# Side-chain swaps in a minibinder against a Post-SET domain-containing protein

The target is a Post-SET domain-containing protein from Actinomycetota, or possibly one domain of it: MGAREERLGANEALFREVNEHVAEVAEQFIAGESPMEFSCECGDGACVEKIAMTVDEYEAVRAKATQFAVVPGHEVPDIERVVERHPNYLVIEKQDPDAEEVARETDPRT

The starting binder has 73 residues and two helices: GSIEEIAKKILSEMIDDILKIRRDYAEKAAEAEDDDDEDEEEDFERLRKQIMKAIKKATKKLKKIAKAAKKAQ

Structure prediction before any mutation:
Amino acid sequence: MGAREERLGANEALFREVNEHVAEVAEQFIAGESPMEFSCECGDGACVEKIAMTVDEYEAVRAKATQFAVVPGHEVPDIERVVERHPNYLVIEKQDPDAEEVARETDPRT
Amino acid sequence: GSIEEIAKKILSEMIDDILKIRRDYAEKAAEAEDDDDEDEEEDFERLRKQIMKAIKKATKKLKKIAKAAKKAQ
């Protein structure tokens, strides 16, 4: 049972790390309210979608290790819930204990 | 500003490169339907390394922009 959540979590963590780097670098050059492109943080290893967020918006998502930003429709309802709905992205939160553990263990901020 | 737009372009191109790497990885995984647990972990680490390399490439470009911007002050 945990293997699916681990694979989803690994993909999510990898693209969270990509987006963390985007945000970190962007803070040096780009206003926090300026729209930017980030990668979708869903667990689908074949996802090639981008989401439009400001740095400030992305930082709010990143403040919680178990939340991720995804393209609408890319959420996995049996192990995640949608905590915010925006036109261009959803904020999802991992509900499954195994998925929560992976999200916390891979959070570069803890 | 023009520095902001240049930085956005560099980051957008970085993301495009990374998404291509992910797509290529997914195509290879779909071709390899065999039970290759050890190979899968190595392939994921290779994916991660390729992504980190793309990040380093973009970071070098951004460092050059930052250096040029400081000299223009």
């Amino acid at each position: 049972m945990g293997a699916r959540e681990e694979r989803l979590g690994a993909n999510e963590a990898l693209f969270r790390e990509v987006n963390e780097h985007v945000a970190e670098v962007a803070e040096q050059f780009i206003a926090g309210e300026s729209p930017m492109e980030f990668s979708c943080e869903c667990g689908d290893g074949a996802c090639v979608e981008k989401i439009a967020m400001t740095v400030d918006e992305y930082e709010a998502v990143r403040a919680k290790a178990t939340q991720f930003a995804v393209v609408p429709g890319h959420e996995v309802p049996d192990i995640e819930r949608v905590v915010e709905r925006h036109p261009n992205y959803l904020v999802i939160e991992k509900q499954d204990p195994d998925a929560e553990e992976v999200a916390r263990e891979t959070d570069p901020r803890t | 500003g023009s520095i902001e737009e240049i930085a956005k372009k560099i980051l957008s191109e970085m993301i495009d490169d990374i998404l291509k790497i992910r797509r290529d990885y997914a195509e290879k995984a779909a071709e390899a339907e065999d039970d290759d647990d050890e190979d899968e972990e190595e392939d994921f680490e290779r994916l991660r390394k390729q992504i980190m390399k793309a990040i380093k490439k973009a970071t070098k470009k951004l460092k050059k922009i930052a250096k040029a911007a400081k000299k223009a002050q």

The site follows the target's helical surface past Leu14, Phe15, Val18, Val22, Val25 and Phe29, and extends over strands and loops from Ile30 to Lys50. Each variant is compared with the incumbent, the best design so far. Nothing was measured in a laboratory: the structures are predicted, and each effect is judged from a computed assessment of the interface.

## Ala7Val and Ala66Phe

Binder Ala7 and Ala66, on opposite helices, both touch target Phe29, and Ala7 also meets Ile30. With both enlarged, the variant ranks level with the incumbent and is not kept. Both replacements touch Phe29, but Val7 loses Ile30, so the added bulk finds no new partner.

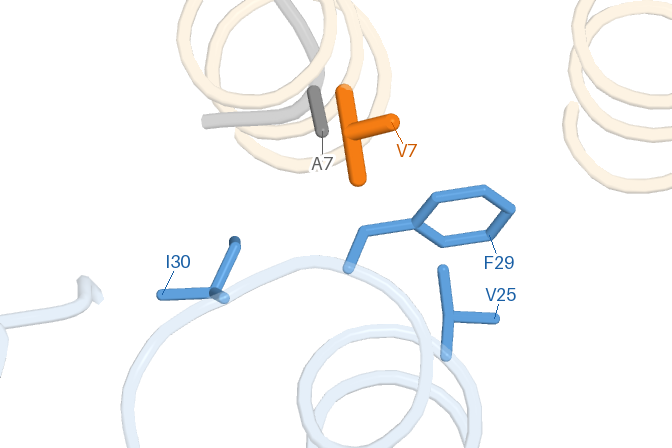
Ala7Val beside target Val25, Phe29 and Ile30, with the old side chain gray, the new one orange and target residues blue. Throughout, dashed lines are the polar contacts of just the one model drawn; only those that persist from model to model count as bonds in the text.

## Lys8Asp, Leu11Gln and Leu47Ile

Binder Lys8 lies against target Ile30 and hydrogen-bonds to Ser34 and the Pro35 backbone. Leu11 contacts target Val22 and Val25, while Leu47 contacts Leu14. Predicted affinity falls. Asp8 loses both hydrogen bonds, Ile47 loses steady contact, and Gln11 places a polar amide among hydrophobic side chains. Any of these could contribute.

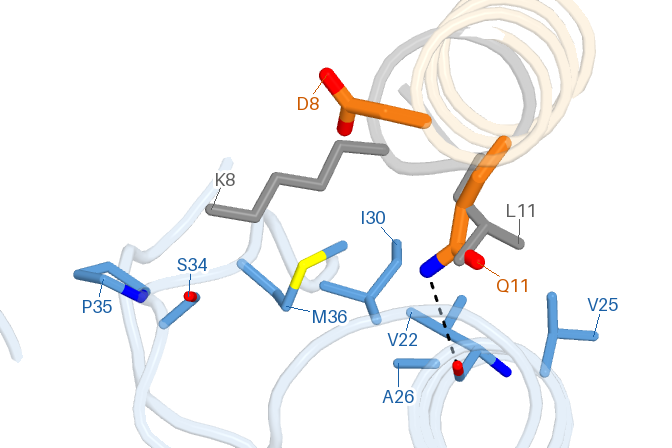
Leu11Gln and Lys8Asp with target Val22, Val25, Ile30, Ser34 and Pro35.

## Leu11Ile and Ile15Leu

Binder Leu11 rests on target Val22 and Val25; Ile15, a turn away, meets Val22, Glu37, Phe38 and Lys50. Exchanging the isomers leaves predicted affinity essentially unchanged. Ile11 adds target Ala26 and Met36, while Leu15 keeps only Glu37 and Phe38. Preserving size and hydrophobicity apparently suffices.

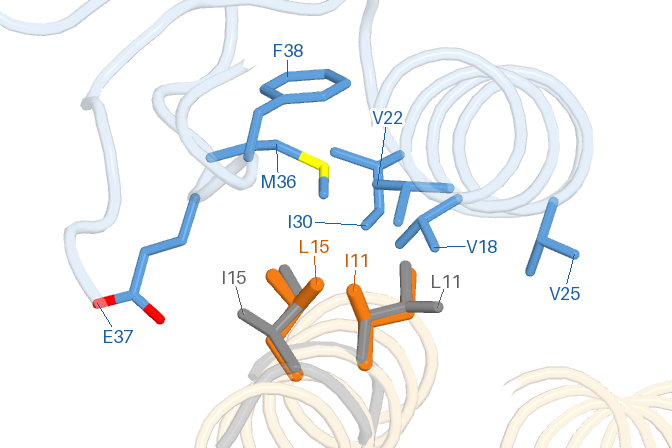
Ile15Leu and Leu11Ile near target Val22, Val25, Met36, Glu37 and Phe38.

## Ile3Leu, Glu41Lys and Thr59Ile

Binder Ile3 touches target Phe29, Glu41 has no stable partner, and Thr59 hydrogen-bonds to target His21. This variant comes out ahead in the prediction and becomes the incumbent, carrying all three swaps forward. Leu3 keeps Phe29, and Ile59 trades the hydrogen bond for hydrophobic contact with Val25. Lys41 makes no steady contact, though its charge may suit the acidic target. The individual contributions cannot be separated.

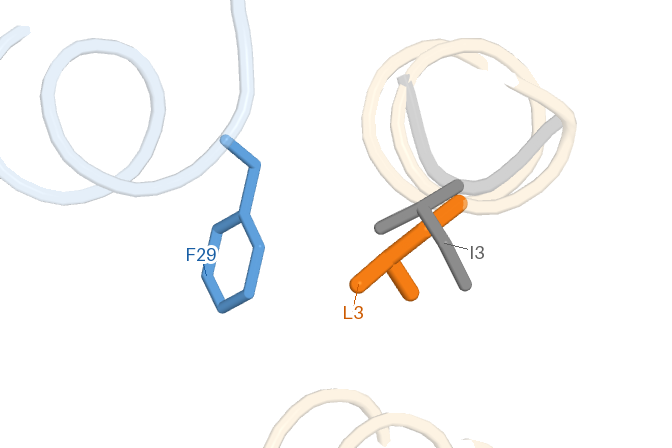
Ile3Leu beside target Phe29.

## Glu31Lys, Ile55Val and Leu62Val

Binder Glu31 makes no lasting contact, Ile55 lies on target Val18 and His21, and Leu62 now sits against Phe29. The ranking hardly moves. Both valines retain those partners and Val62 adds Val25, suggesting that smaller hydrophobic residues can serve along this stretch of the second helix.

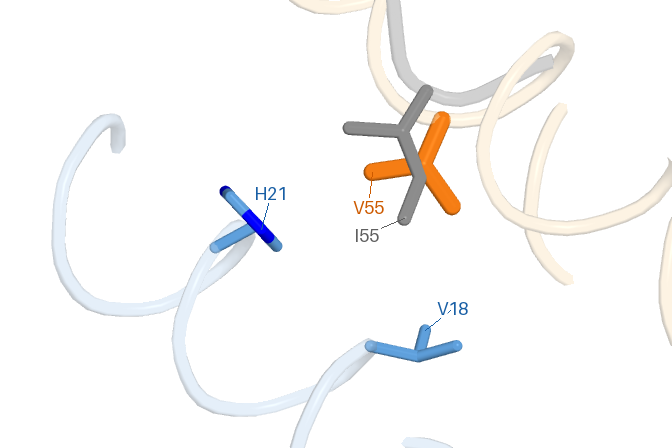
Ile55Val with target Val18 and His21.

## Ser2Ile, Asp34Pro and Ile51Asn

Binder Ser2 and the loop residue Asp34 have no steady target contacts, whereas Ile51 sits against target Leu14 and Phe15. The variant ranks worse. Asn51 leaves both partners and touches Val18 instead. A polar residue on this hydrophobic patch is a plausible cause, although proline could also disturb the loop.

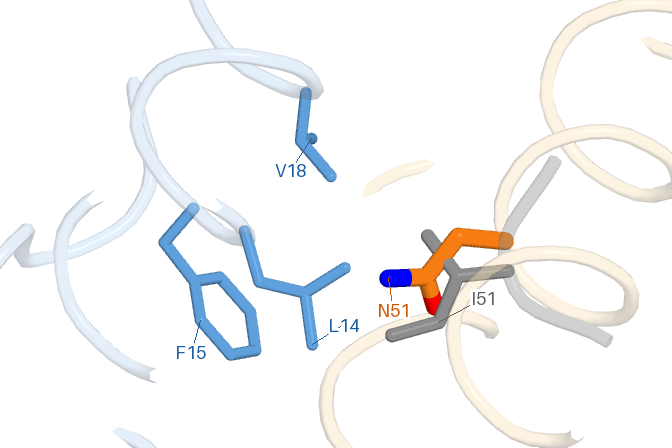
Ile51Asn among target Leu14, Phe15 and Val18.

## Arg22Asn and Ile59Ser

Binder Arg22 contacts target Phe15, Gly45 and Cys47 and hydrogen-bonds to the backbones of Asp44 and Cys47. Ile59 touches target Val25. Shortening both makes little difference to predicted affinity. Asn22 keeps only Phe15 and Ser59 scarcely reaches Val25. New contacts elsewhere, including a hydrogen bond from binder Ser12 to target Lys50, may compensate.

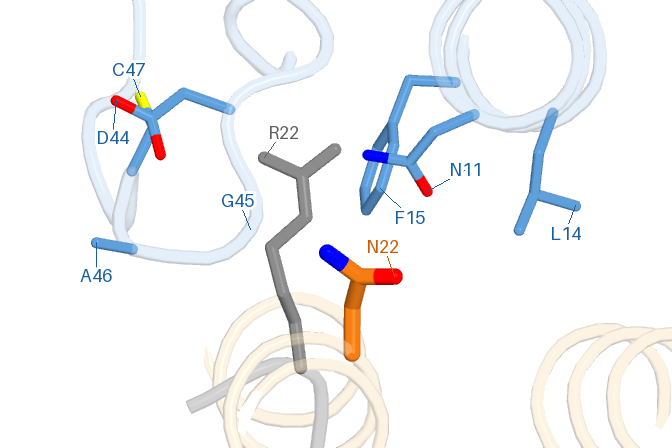
Arg22Asn near target Phe15, Asp44, Gly45 and Cys47.

## Leu11Pro and Phe44Met

In the incumbent, binder Leu11 covers target Val22, Val25 and Ala26, and Phe44 meets Ala10 and Leu14. The pair of swaps is expected to reduce affinity. Pro11 touches Val22 and Met36, while Met44 only grazes the target. Proline lacks the backbone hydrogen a helix needs, so distortion of the first helix is a likely factor.

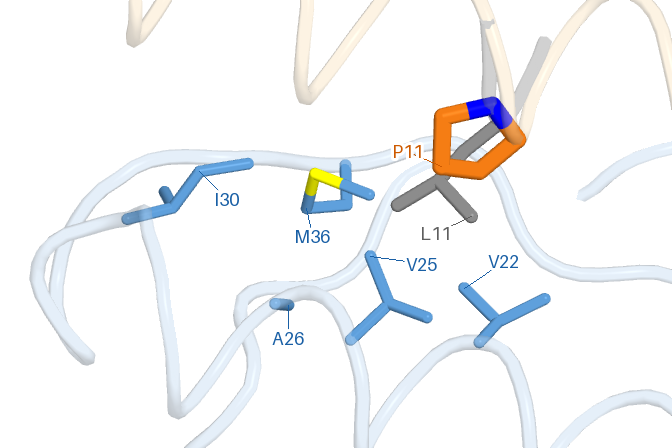
Leu11Pro with target Val22, Val25, Ala26 and Met36.

## Ala26Phe, Leu47Val and Ile55Ser

Binder Ala26 touches target Ala46, Leu47 touches Leu14, and Ile55 spans Val18 and His21. This combination comes out behind in the prediction. Phe26 adds target Gly45, but Val47 loses steady contact and Ser55 retains only His21, through a hydrogen bond. Reduced hydrophobic cover from the second helix may outweigh the gain.

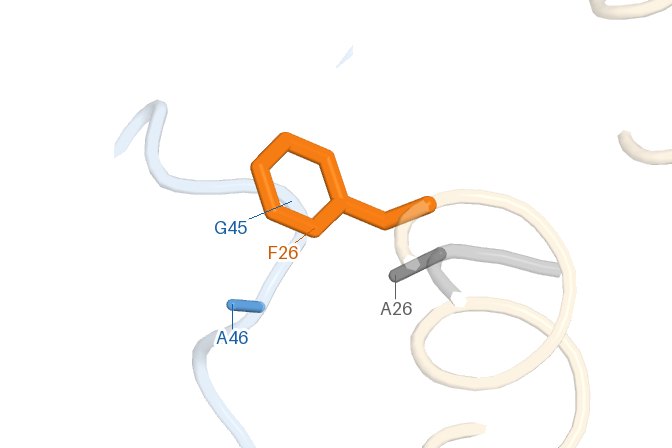
Ala26Phe beside target Gly45 and Ala46.

## Ala7Phe, Leu47Trp and Arg48Phe

Binder Ala7 adjoins target Phe29 and Ile30, while Leu47 and Arg48 both lie on Leu14. With aromatic rings at all three positions, predicted affinity decreases. Phe7 exchanges Ile30 for Val25, Trp47 shifts to Asn11 and Gly45, and Phe48 meets Ala10 and Leu14. Binder Phe44 and Ile51 both lose Leu14, suggesting that the rings disrupt existing packing.

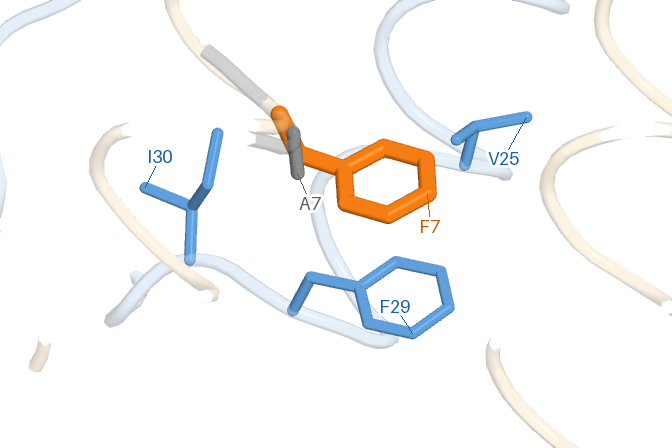
Ala7Phe with target Val25, Phe29 and Ile30.

## Asp16Met, Phe44Arg and Arg48Gly

Binder Asp16 forms a salt bridge with target Lys50. Phe44 and Arg48 both contact target Leu14, and Phe44 also meets Ala10. The variant ranks below the incumbent. The salt bridge disappears, Arg44 keeps only Ala10, and Gly48 hardly reaches Leu14. Lost charge pairing, thinner packing and glycine's weak helix propensity could each matter.

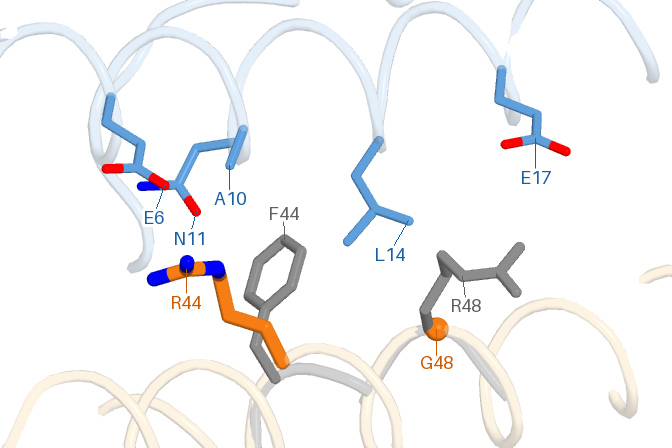
Phe44Arg and Arg48Gly near target Ala10, Leu14 and Glu17.

## Leu11Phe and Ile15Pro

Binder Leu11 lies over target Val22, Val25 and Ala26, and Ile15 links Val22 with Glu37, Phe38 and Lys50. Predicted affinity falls sharply. Phe11 extends to Ile30 and Met36, but Pro15 holds only Lys50, and hydrogen bonds from binder Lys8 to target Pro35 and from Ser12 to Glu37 vanish. A helix distorted by proline is the likeliest explanation, though crowding by Phe11 remains possible.

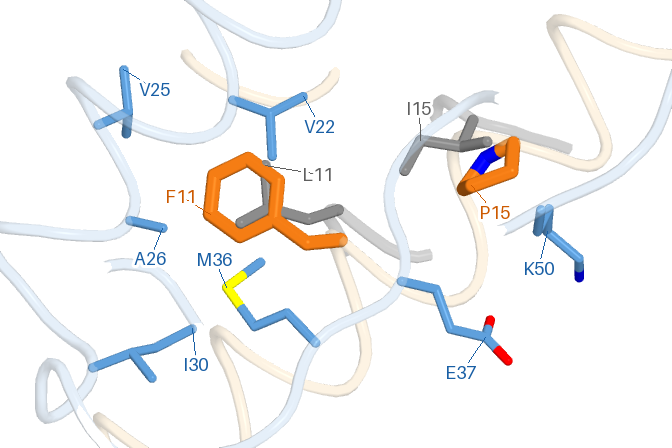
Leu11Phe and Ile15Pro with target Val22, Val25, Ile30, Glu37 and Lys50.

## Lys8His and Arg23Leu

Binder Lys8 touches target Ile30 and hydrogen-bonds to Ser34 and Pro35; Arg23 brushes target Val48. The variant ranks about the same. His8 gives up the hydrogen bonds but contacts Ile30 and Met36, and Leu23 settles against Val48. Either those bonds matter little or the new packing offsets them.

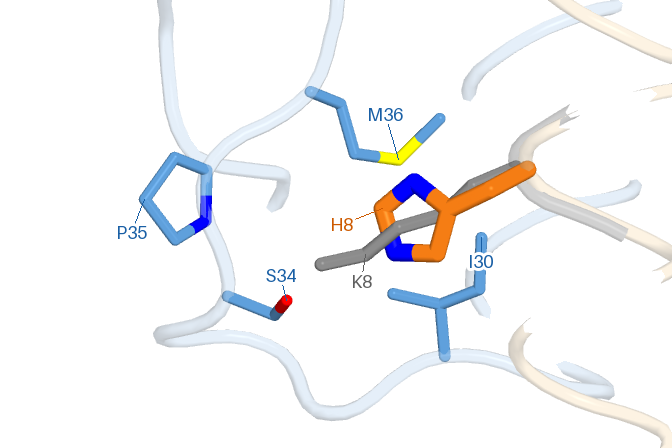
Lys8His among target Ile30, Ser34, Pro35 and Met36.

## Leu3Thr and Leu62Gln

Binder Leu3 and Leu62 both rest against target Phe29. Making them polar has no clear effect on predicted affinity. Both replacements still touch the ring, so this end of the interface seems permissive.

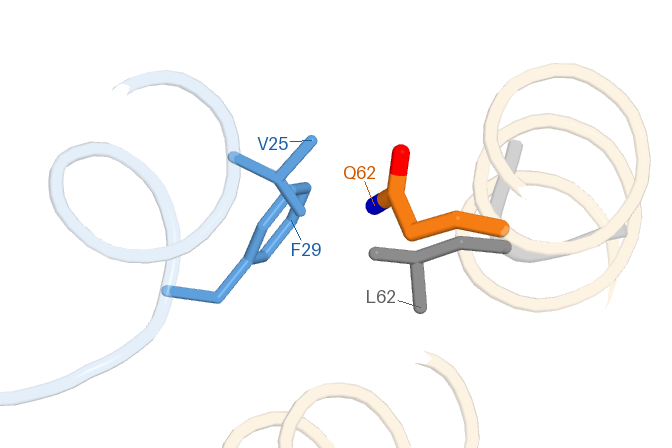
Leu62Gln beside target Val25 and Phe29.

## Arg22Val and Ala66Glu

Binder Arg22 reaches target Phe15 and the loop from Asp44 to Cys47, while Ala66 touches Phe29. Together these swaps rank worse. Val22 contacts Leu14 and Phe15 but leaves the loop, and Glu66 stays on Phe29. Asn22 also left the loop without an overall penalty, so that loss is an incomplete explanation. Binder Ile18 and Ile51 losing target Phe15, or the added charge beside Phe29, may be responsible.

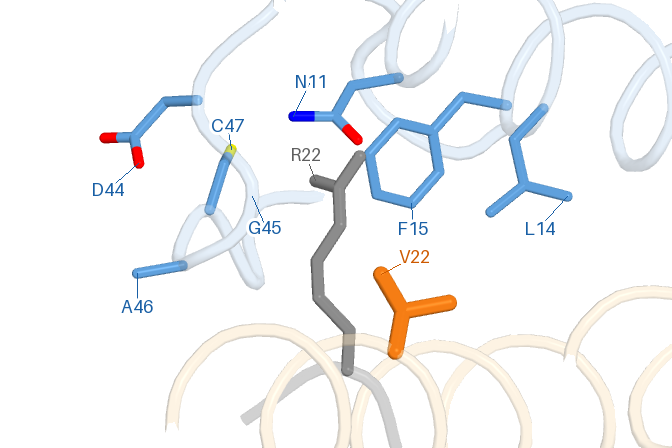
Arg22Val near target Leu14, Phe15, Asp44 and Cys47.

## Glu40Phe and Phe44Leu

Binder Glu40 makes only glancing contact with target Arg7, and Phe44 meets Ala10 and Leu14. Predicted affinity increases, and both swaps enter the incumbent. Phe40 lies against Arg7 and Ala10, while Leu44 keeps Ala10. Target Arg7 also gains a hydrogen bond with the backbone of binder Asp36 and a salt bridge with Asp37. The ring may help position the arginine, with leucine making room, but neither swap is tested alone.

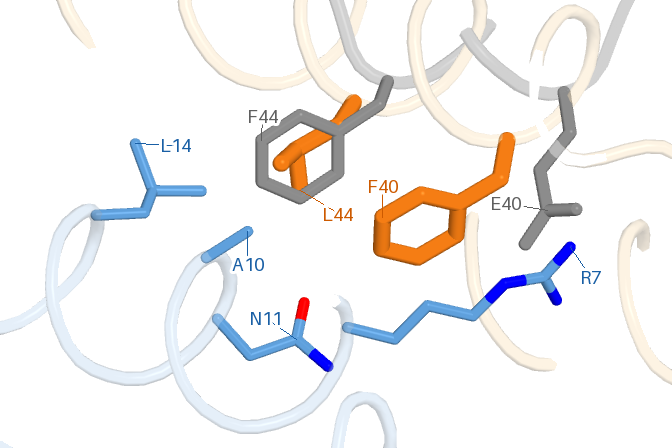
Phe44Leu and Glu40Phe with target Arg7, Ala10, Asn11 and Leu14.

## The resulting design

The best design carries Ile3Leu, Glu40Phe, Glu41Lys, Phe44Leu and Thr59Ile. It ranks far above the start, and its interface is predicted with confidence. Its sequence is: GSLEEIAKKILSEMIDDILKIRRDYAEKAAEAEDDDDEDFKEDLERLRKQIMKAIKKAIKKLKKIAKAAKKAQ

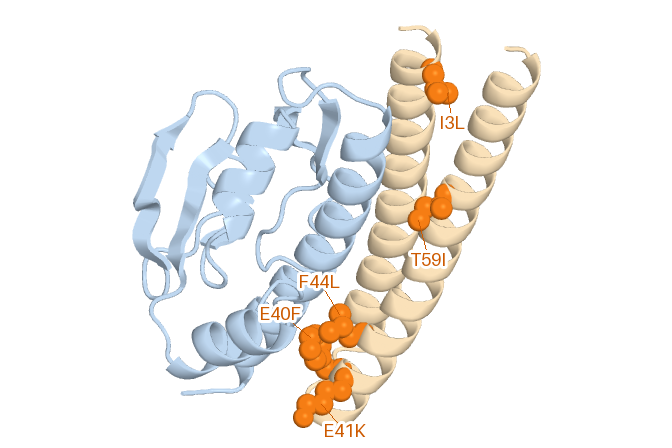
The final complex, with the target pale blue, the binder pale orange and side chains that differ from the start as orange spheres.

## What the target asks of a binder

Since every variant combines swaps, preferences at single positions are inferences. The predictions favor two unbroken helices with aliphatic side chains at the center of the interface: binder positions 11 and 15 around target Val22, 47 and 51 on Leu14 and Phe15, and 55 near His21. Leucine or isoleucine serves at 11 and 15, and valine is tolerated at 55, whereas every variant replacing Leu47 ranks worse.

They also favor Phe40 with Leu44 beside target Arg7 and Ala10. The best design pairs binder Asp37, Asp16 and Arg48 with target Arg7, Lys50 and Glu17, respectively. Binder positions 3, 59 and 62 appear more flexible, accepting some polar residues.

The changes to avoid, on these predictions, are proline within the first helix, polar residues at 11, 51 or 55, and several bulky rings introduced together at already packed positions.